An antibody Fv against a Flavobacterium NTF2-family protein, mutant by mutant

The target was a nuclear transport factor 2 family protein from Flavobacterium, and the binder was an antibody Fv, made of a VH and a VL domain. Residues are numbered sequentially along each chain.

Target: MKIKTVCADKMILQSISESSVKGNKLSNESAAEFYKSIATIPSTMKFQEKILSYNIQIDGTMAHVWTPYEFYLNDKLSHTGVNTFTLFKEKDSWKIIYLIDTRRK

Starting binder: VH: QVQLVQSGGGVVQPRRSLRLSCAASGFTFSSFSMHWVRQAPGKGLEWVAVIKSDGGSTYYADSVKGRFTVSRDNSKNTLYLQMNSLRAEDTSVYYCAREPGGYSFRLWPLNFIATWGQGTLVTVSS VL: QPVLTQPPSASGSPGQRVTISCSGSSSFDDWYYINWYQQLPGTAPKLLIYSDSFRPSGVPDRFSGSKSGTSASLAISGLQSEDEAVYYCAATDGPFEPTTVFGGGTKLTVL

Computed backbone of the complex, before any changes:
């Protein structure tokens, strides 16, 4: 899986989960824990993220990307939200240094 | 090939302590979140505790919070449950169990108990 | 924590199809995924279904899971005598907390 090649070594990863029953929660996750979990996805489980649009702002070697999305598990809508990425241009490639998303049902 | 071999059970008096062990083999132990689940004789399954792969994040059922401590030694591929202030209602078969990976808030559909050890009986009686 | 309610027993004859229900309390929402476990007499539980409807390798396709709203079902088609066991549903608290709750279990008798 090539996700590590587009992410910085010390990428900060957060998620905001919204629930009318349980309230809102900010979760922190290390990049290492995320990579380990990706490595265990069964081949029969289909995760699909549909990006609805991109808004990109660039200032020199920094970029910010805002992407509304829909997330599907095995072709059934699971949740929606927005990803926000902060990227840094390292030599010839852009690396994600910060990712936070919102997610709601 | 995945194996979870449990030890440390037995008969113990109320208010005493006991430590359970769960030896892991056939997988990279340090990459997986681990659980304890118990079953009182003739009763259903009751979740007890979880420890994430990093060893620092632990969560407990209310029935054991403050009395039980889950821990792991990744260098020995071993999961532990320290049970203090034991009560008669703690009498159960205790299972260690493994998730399919490290716990992830982003991939939470994969955060489930997958592989189980053989169980070890703890009897708390005077 | 949600409460998962299962019927205490179910029965069927060999070759028939049986379903076992699992209902969540009012605190149970769409974030929870349901897993199913089989416990044969005198043995440790075994995973049958994860994430509502997925079968792990080695589980026959006559076992199937489904979920609609706050209710989940385990279906067993082509019932066999070795399917006599206790079946548990379980839920993990989605992306909020890594805690788990089990249903009370359903004892399946094969007649």
């Amino acid at each position: 899986m090539k996700i590590k090649t587009v992410c910085a070594d010390k990428m900060i990863l957060q998620s905001i989960s919204e629930s009318s029953v349980k309230g809102n929660k900010l979760s922190n996750e290390s990049a290492a824990e995320f990579y380990k979990s990706i490595a265990t996805i069964p081949s029969t489980m289909k995760f699909q993220e549909k990006i609805l649009s991109y808004n990109i702002q660039i200032d020199g070697t920094m970029a910010h990307v805002w992407t509304p999305y829909e997330f599907y598990l095995n072709d059934k809508l699971s949740h929606t939200g927005v990803n926000t990425f902060t990227l840094f241009k390292e030599k010839d490639s852009w690396k994600i240094i910060y990712l936070i998303d919102t997610r709601r049902k | 090939q995945v194996q979870l071999v449990q030890s440390g059970g037995g008969v113990v008096q109320p208010r005493r302590s006991l430590r359970l062990s769960c030896a892991a083999s056939g997988f990279t132990f340090s990459s997986f979140s681990m659980h304890w689940v118990r079953q009182a004789p003739g009763k259903g399954l009751e979740w007890v505790a979880v420890i994430k792969s990093d060893g620092g994040s632990t969560y407990y059922a209310d029935s054991v919070k403050g009395r039980f401590t889950v821990s792991r030694d990744n260098s020995k591929n071993t999961l532990y449950l320290q049970m203090n202030s034991l009560r008669a209602e703690d009498t159960s078969v205790y299972y260690c169990a493994r998730e399919p990976g490290g716990y992830s808030f982003r991939l939470w559909p994969l955060n489930f108990i997958a592989t189980w050890g053989q169980g070890t009986l703890v009897t708390v009686s005077s | 924590q949600p409460v998962l309610t299962q019927p205490p027993s179910a029965s069927g004859s060999p070759g028939q199809r049986v379903t076992i229900s699992c209902s969540g309390s009012s605190s149970f929402d769409d974030w929870y995924y349901i897993n199913w476990y089989q416990q044969l007499p005198g043995t440790a539980p075994k995973l049958l279904i994860y994430s509502d409807s997925f079968r792990p390798s080695g589980v026959p396709d006559r076992f199937s899971g489904s979920k609609s709203g706050t209710s989940a079902s385990l279906a067993i088609s082509g019932l066999q005598s070795e399917d006599e066991a206790v079946y548990y549903c379980a839920a993990t608290d989605g992306p909020f907390e890594p805690t788990t709750v089990f249903g009370g279990g359903t004892k399946l008798t094969v007649l």

Every structure and every binding outcome in this talk was computed; nothing here was measured.

The first mutant carried G102K + R106S, both in VH. As for this pair, the binder was predicted to end up binding worse than the starting design. Gly102 had offered a backbone hydrogen bond to the target's Ser37; Lys102 formed a salt bridge with the target's Glu33 instead. Arg106 had touched the target's Leu13, Phe34 and Leu99 and paired with its Asp101. Ser106 hydrogen-bonded to the target's Glu29 and Arg103 but kept only Phe34 of the nonpolar contacts. Serine was probably too small to fill that space. The starting design remained the working design.

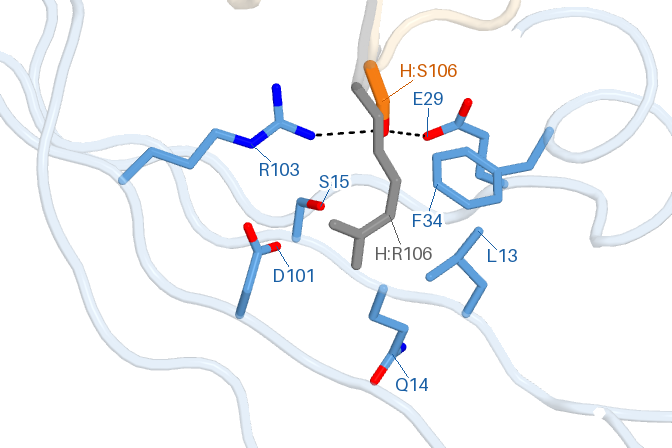
VH R106S, with the target's Leu13, Gln14, Ser15, Glu29, Phe34, Asp101 and Arg103; old side chain gray, new one orange, target residues blue. The close-ups each come from a single predicted structure, whose polar contacts are dashed; the text follows the consensus of the predictions, so the two can differ.

Next came F105I + R106F, again in VH. Introducing them into the binder increased its predicted affinity for the target, and this mutant became the working design. Ile105 kept the contact with the target's Ser27 and the backbone hydrogen bonds to Glu29 and Arg103. At 106 the change was greater: the salt bridge with Asp101 went, and so did a positive charge sitting close to the target's Arg103. Phe106 still covered Leu13, Phe34 and Leu99, and added Ser15 and Glu29. An aromatic ring probably suits this largely nonpolar patch better than a charged side chain.

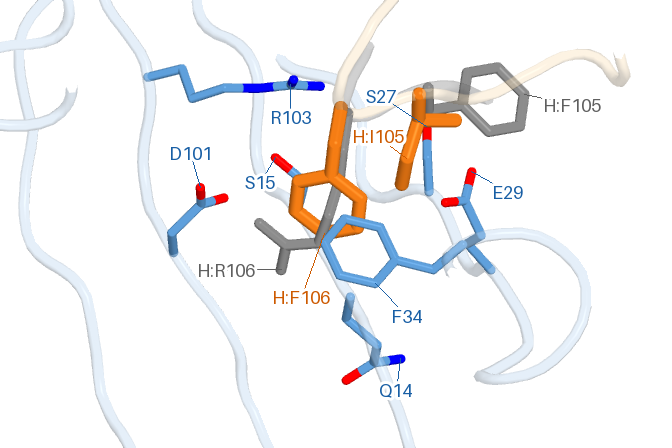
VH R106F and F105I, with the target's Gln14, Ser15, Ser27, Glu29, Phe34, Asp101 and Arg103.

The next mutant was S104D + L107F in VH. Once these were introduced, the binder became, by prediction, a weaker one than the working design, which stayed as it was. Ser104 had hydrogen-bonded to the target's Glu29; Asp104 put a second negative charge beside it. Phe107 kept Ile38, Ile41 and Phe47 and gained Phe71, but lost Ser37. Repulsion between Asp104 and Glu29 is a likely reason, though the two mutations were not tested apart.

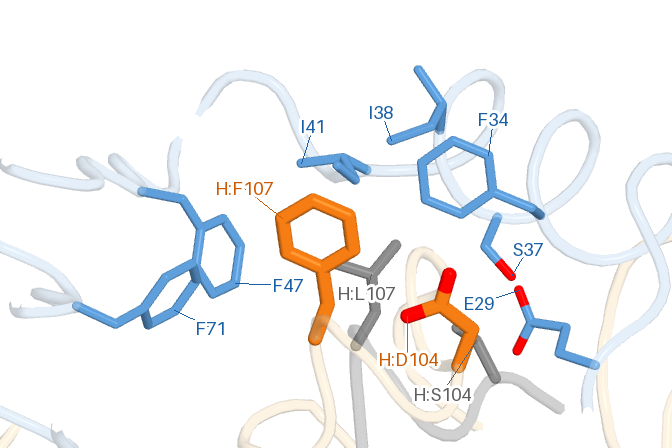
VH L107F and S104D, with the target's Glu29, Phe34, Ser37, Ile38, Ile41, Phe47 and Phe71.

Then S104M in VH + F96H in VL. The computed binding call for this pair against the target was a large loss, so it was not carried forward. Met104 gave up the hydrogen bond to the target's Glu29 and moved against Ser37, Ile38 and Ile41, while VH Leu107 lost its contacts with Ser37 and Ile38. In VL, Phe96 had lain across Ser17, Ser19, Lys22 and Lys25, with a backbone hydrogen bond to Lys25. His96 kept Ser17 and Lys25 but lost the rest, including that bond. The smaller, more polar ring probably covered this patch less well; how much each mutation cost is unknown.

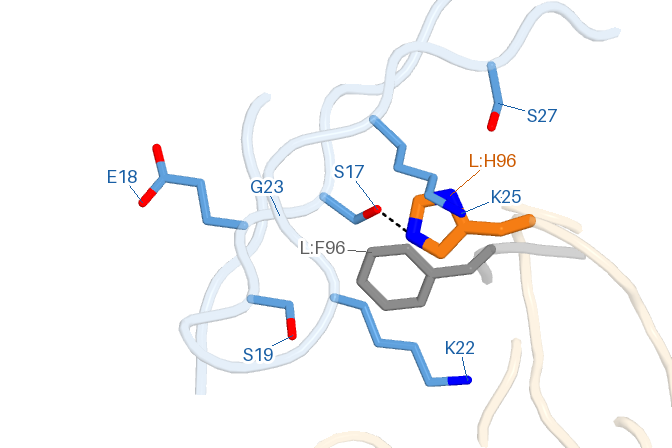
VL F96H, with the target's Ser17, Glu18, Ser19, Lys22, Gly23, Lys25 and Ser27.

The following mutant combined S104F in VH with W31F + Y32T in VL. When introduced into this binder, the three were predicted to impair binding to the target, and the working design stood. Phe104 found no steady contact. VL Trp31 had hydrogen-bonded to the backbone of the target's Glu18 and covered His79, Arg103, Arg104 and Lys105; Phe31 kept only Arg103 of those four and leaned on Ser17, Glu18 and Ser19. Thr32 lost Tyr32's hydrogen bond and contact with the target's Lys22. The loss of polar partners at all three positions may explain the result, without singling one out.

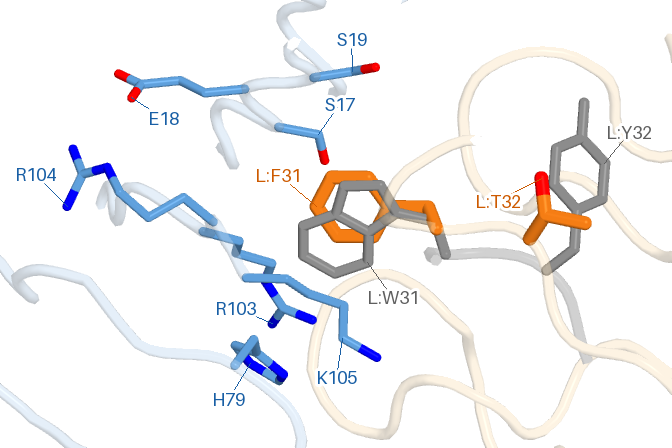
VL W31F and Y32T, with the target's Ser17, Glu18, Ser19, His79, Arg103, Arg104 and Lys105.

Next, S104L + L107P in VH with F54T in VL. With these in place, the target was predicted to be engaged far worse than by the working design, which was kept. Leu104 still touched the target's Glu29 but could not hydrogen-bond to it. Pro107 held on to Ile41 and gained Phe71, but lost Ser37, Ile38 and Phe47. VL Thr54 traded Phe54's contact with Met45 for a hydrogen bond to Asn74. The shrinking of two nonpolar side chains probably contributed, alongside the lost Glu29 bond.

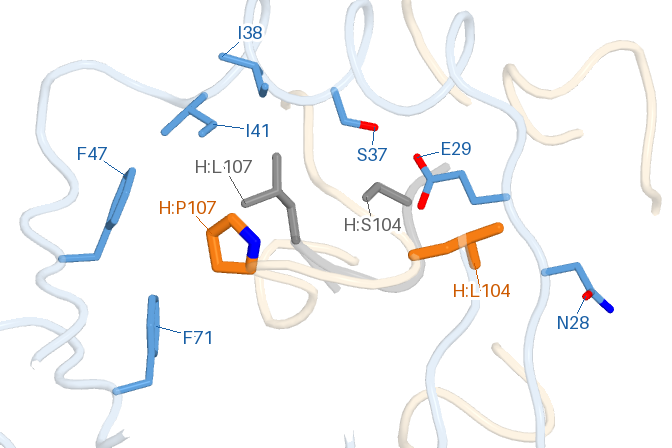
VH L107P and S104L, with the target's Asn28, Glu29, Ser37, Ile38, Ile41, Phe47 and Phe71.

After that came S31Y + P109F in VH. As for this pair, the binder was predicted to end up binding better, and it became the new working design. Ser31 had only grazed the target's Lys36; Tyr31 lay against both Lys36 and Thr40. Pro109 had met Phe47 and Leu73, and Phe109 added Met45 and Phe71. A large aromatic side chain plausibly suits that nonpolar group. The gain outweighed some losses, among them the backbone hydrogen bond from VH Gly102 to Ser37, but it belongs to the pair.

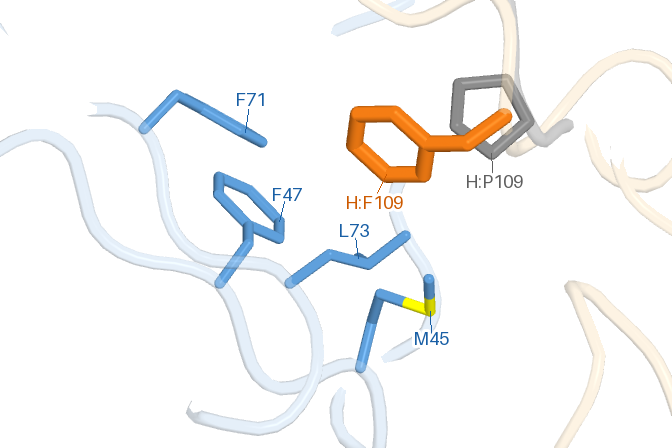
VH P109F, with the target's Met45, Phe47, Phe71 and Leu73.

The next mutant held W108D in VH and Y33E + P95N in VL. Introducing the three into the binder increased its predicted affinity for the target, and they were carried forward. VH Trp108 had rested on the target's His79; Asp108 made a salt bridge with Arg103. VL Tyr33 had touched Leu73 and hydrogen-bonded to Ser78; Glu33 formed a salt bridge with Lys105. Position 95 made only marginal contact before and after. Two acids facing two basic target residues offer a sensible explanation, though the three mutations were not separated.

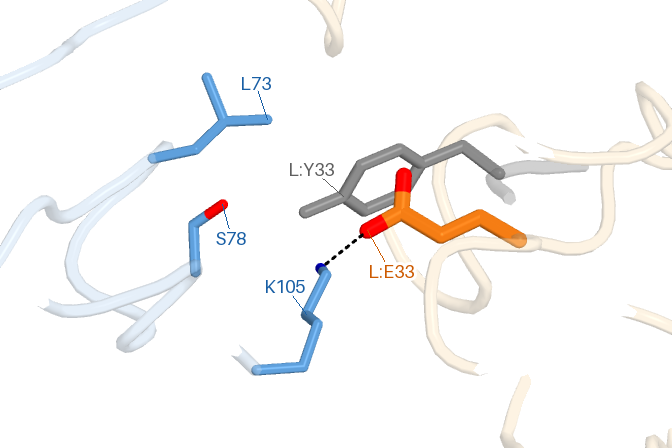
VL Y33E, with the target's Leu73, Ser78 and Lys105.

Then G102E + L110G in VH with F54S in VL. Once these were introduced, the binder became, by prediction, a weaker one, and the working design did not change. Glu102 kept the backbone hydrogen bond to the target's Thr40, gained one to Ser37 and touched Lys36. Gly110, however, lost Leu110's contact with Met45, and VL Ser54 swapped Phe54's contacts with Leu73, Asn74 and Lys76 for a hydrogen bond to Asn74. The lost side-chain bulk at 110 and 54 is the likelier cause.

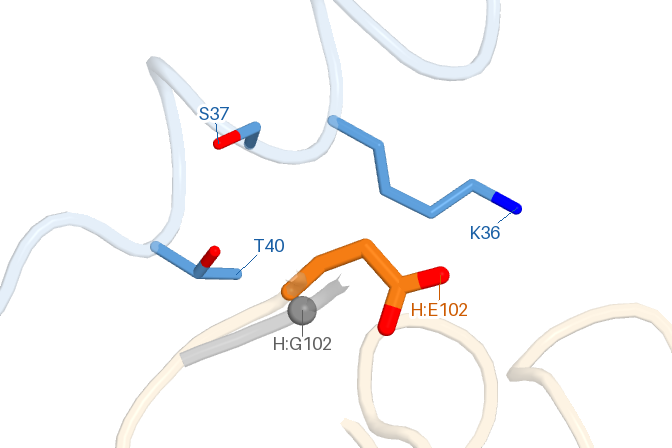
VH G102E, with the target's Lys36, Ser37 and Thr40.

Next, S53I + S104V in VH with S53A in VL. The computed binding call for this trio against the target was a loss, and it was set aside. Val104 lay against the target's Glu29 and Phe34 but lacked the hydrogen bond that Ser104 had made to Glu29. VH Ile53 made only glancing contact, as Ser53 had, and VL Ala53 gave up a slight touch on Lys76. VH Leu107 also lost Ser37 and Ile38. The missing polar contact at 104 is a plausible reason, not a proven one.

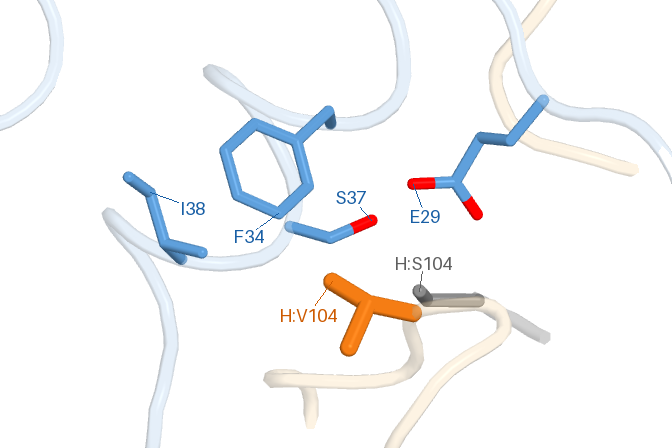
VH S104V, with the target's Glu29, Phe34, Ser37 and Ile38.

The following mutant was D30E + E97D in VL. When introduced into this binder, the pair was predicted to improve binding to the target, and it became the working design. Glu30 kept Asp30's contacts with the target's Ser19 and Ser20, including hydrogen bonds to Ser20's side chain and backbone, and also reached Lys105. Asp97 lost only a faint contact with Lys22. The longer acid, placed near a basic residue, probably helped.

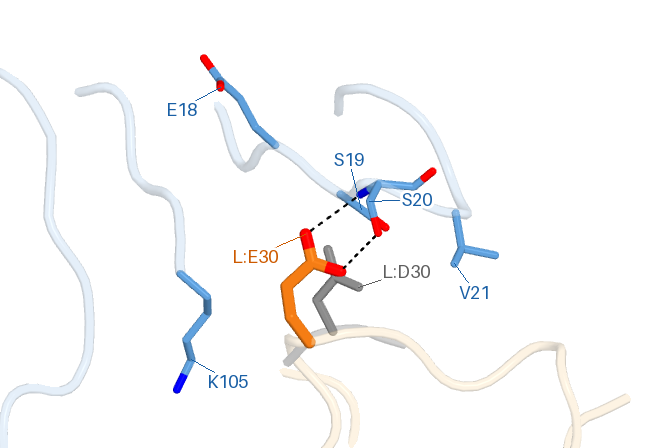
VL D30E, with the target's Glu18, Ser19, Ser20, Val21 and Lys105.

Then Y31T in VH with E30L + Y32F in VL. With these in place, the target was predicted to be engaged about as well as by the working design, which was retained. Thr31 kept the target's Lys36 but lost Thr40. VL Leu30 kept Lys105 and lost Ser19 and both Ser20 hydrogen bonds, while Phe32 lost Tyr32's contacts with Lys22. So many losses would suggest a weaker binder; the contacts do not explain why the prediction held level.

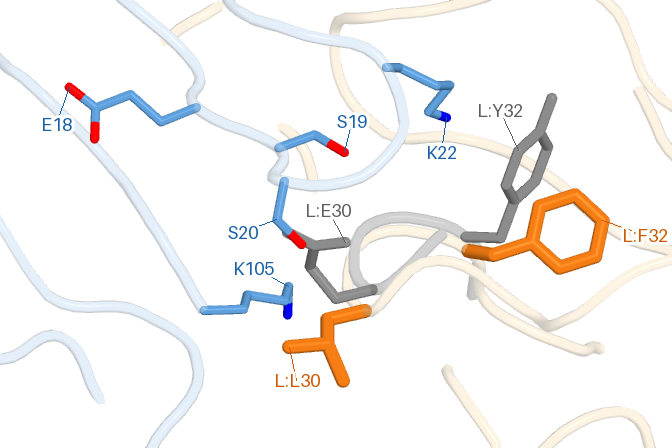
VL E30L and Y32F, with the target's Glu18, Ser19, Ser20, Lys22 and Lys105.

Next came Y31K + S104Q in VH. As for this pair, the binder was predicted to end up binding far worse, so the working design stayed. Lys31 touched the same target residues as Tyr31, Lys36 and Thr40, but brought a positive charge up to Lys36. Gln104 lost the hydrogen bond to Glu29 and sat against Phe34. Like charges at 31 and the lost bond at 104 may both have contributed.

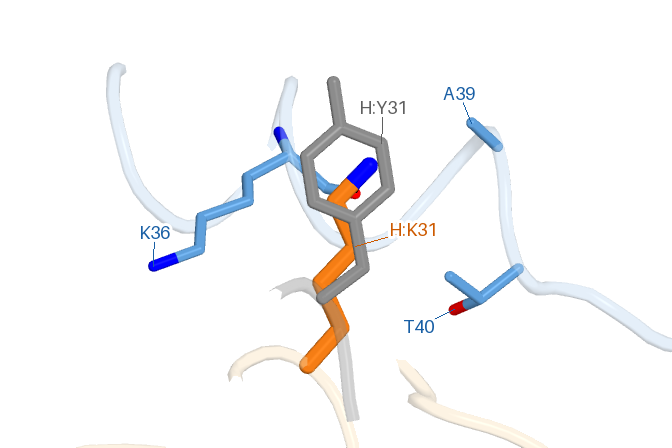
VH Y31K, with the target's Lys36, Ala39 and Thr40.

The next mutant paired S30Y in VH with S57G in VL. Introducing them left the binder's predicted affinity for the target roughly unchanged, and they were not adopted. Tyr30 lay against the target's Lys36, which Ser30 had barely reached. VL position 57 had no steady contact either way. Tyr31 already covered Lys36, so a second aromatic there perhaps added little.

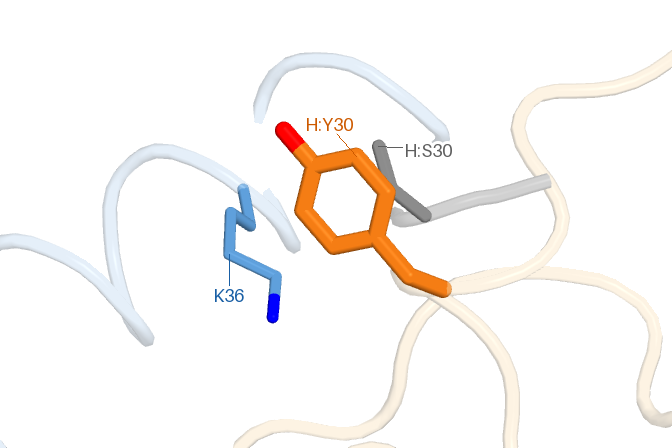
VH S30Y, with the target's Lys36.

Then E30D + N95E in VL. Once these were introduced, the binder became, by prediction, a weaker one, and the working design was kept. Asp30 retained the Ser20 hydrogen bonds and Lys105 but lost Ser19. Glu95 kept Asn95's hydrogen bond to the target's Ser17 and gained a salt bridge with Arg103. That extra salt bridge makes the loss hard to explain from the contacts alone.

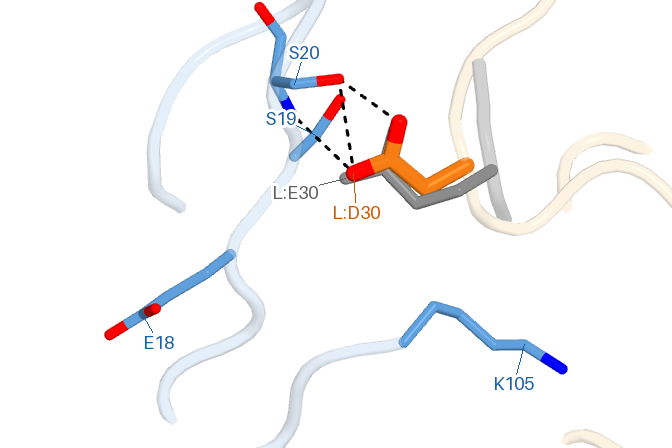
VL E30D, with the target's Glu18, Ser19, Ser20 and Lys105.

That was the last mutant. The best design overall was the one completed by D30E + E97D in VL, predicted to bind far better than the starting binder.

Final binder: VH: QVQLVQSGGGVVQPRRSLRLSCAASGFTFSYFSMHWVRQAPGKGLEWVAVIKSDGGSTYYADSVKGRFTVSRDNSKNTLYLQMNSLRAEDTSVYYCAREPGGYSIFLDFLNFIATWGQGTLVTVSS VL: QPVLTQPPSASGSPGQRVTISCSGSSSFDEWYEINWYQQLPGTAPKLLIYSDSFRPSGVPDRFSGSKSGTSASLAISGLQSEDEAVYYCAATDGNFDPTTVFGGGTKLTVL

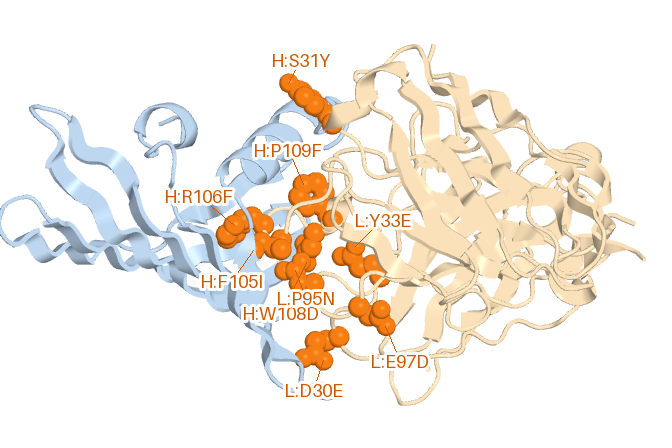
The whole final complex, target pale blue and binder pale orange, with side chains that differ from the start shown as orange spheres.

So what does this target want? In VH, the predictions favor bulky nonpolar side chains at the center: Phe106 against Leu13, Phe34 and Leu99; Leu107 against Ile38 and Ile41; Phe109 among Met45, Phe47, Phe71 and Leu73; and Leu110 on Met45. They favor keeping Ser104, which hydrogen-bonds to Glu29: all six replacements, whether acidic, nonpolar or larger and polar, sat in losing mutants, though always with other mutations. At VH 31, Tyr did well and Thr came in a level combination, but Lys beside Lys36 is best avoided.

Toward the basic residues Arg103 and Lys105, the predictions favor acids, VH Asp108 and VL Glu33. VL Glu30 also looks good, yet Leu30 appeared in a level mutant, so an acid there may not be essential, and adding another at VL 95 did not help. In VL, Trp31, Phe54 and Phe96 are worth keeping, since their smaller replacements appeared only in losing mutants. Most of these mutations were tested together, so each lesson is a lead to test, not a rule.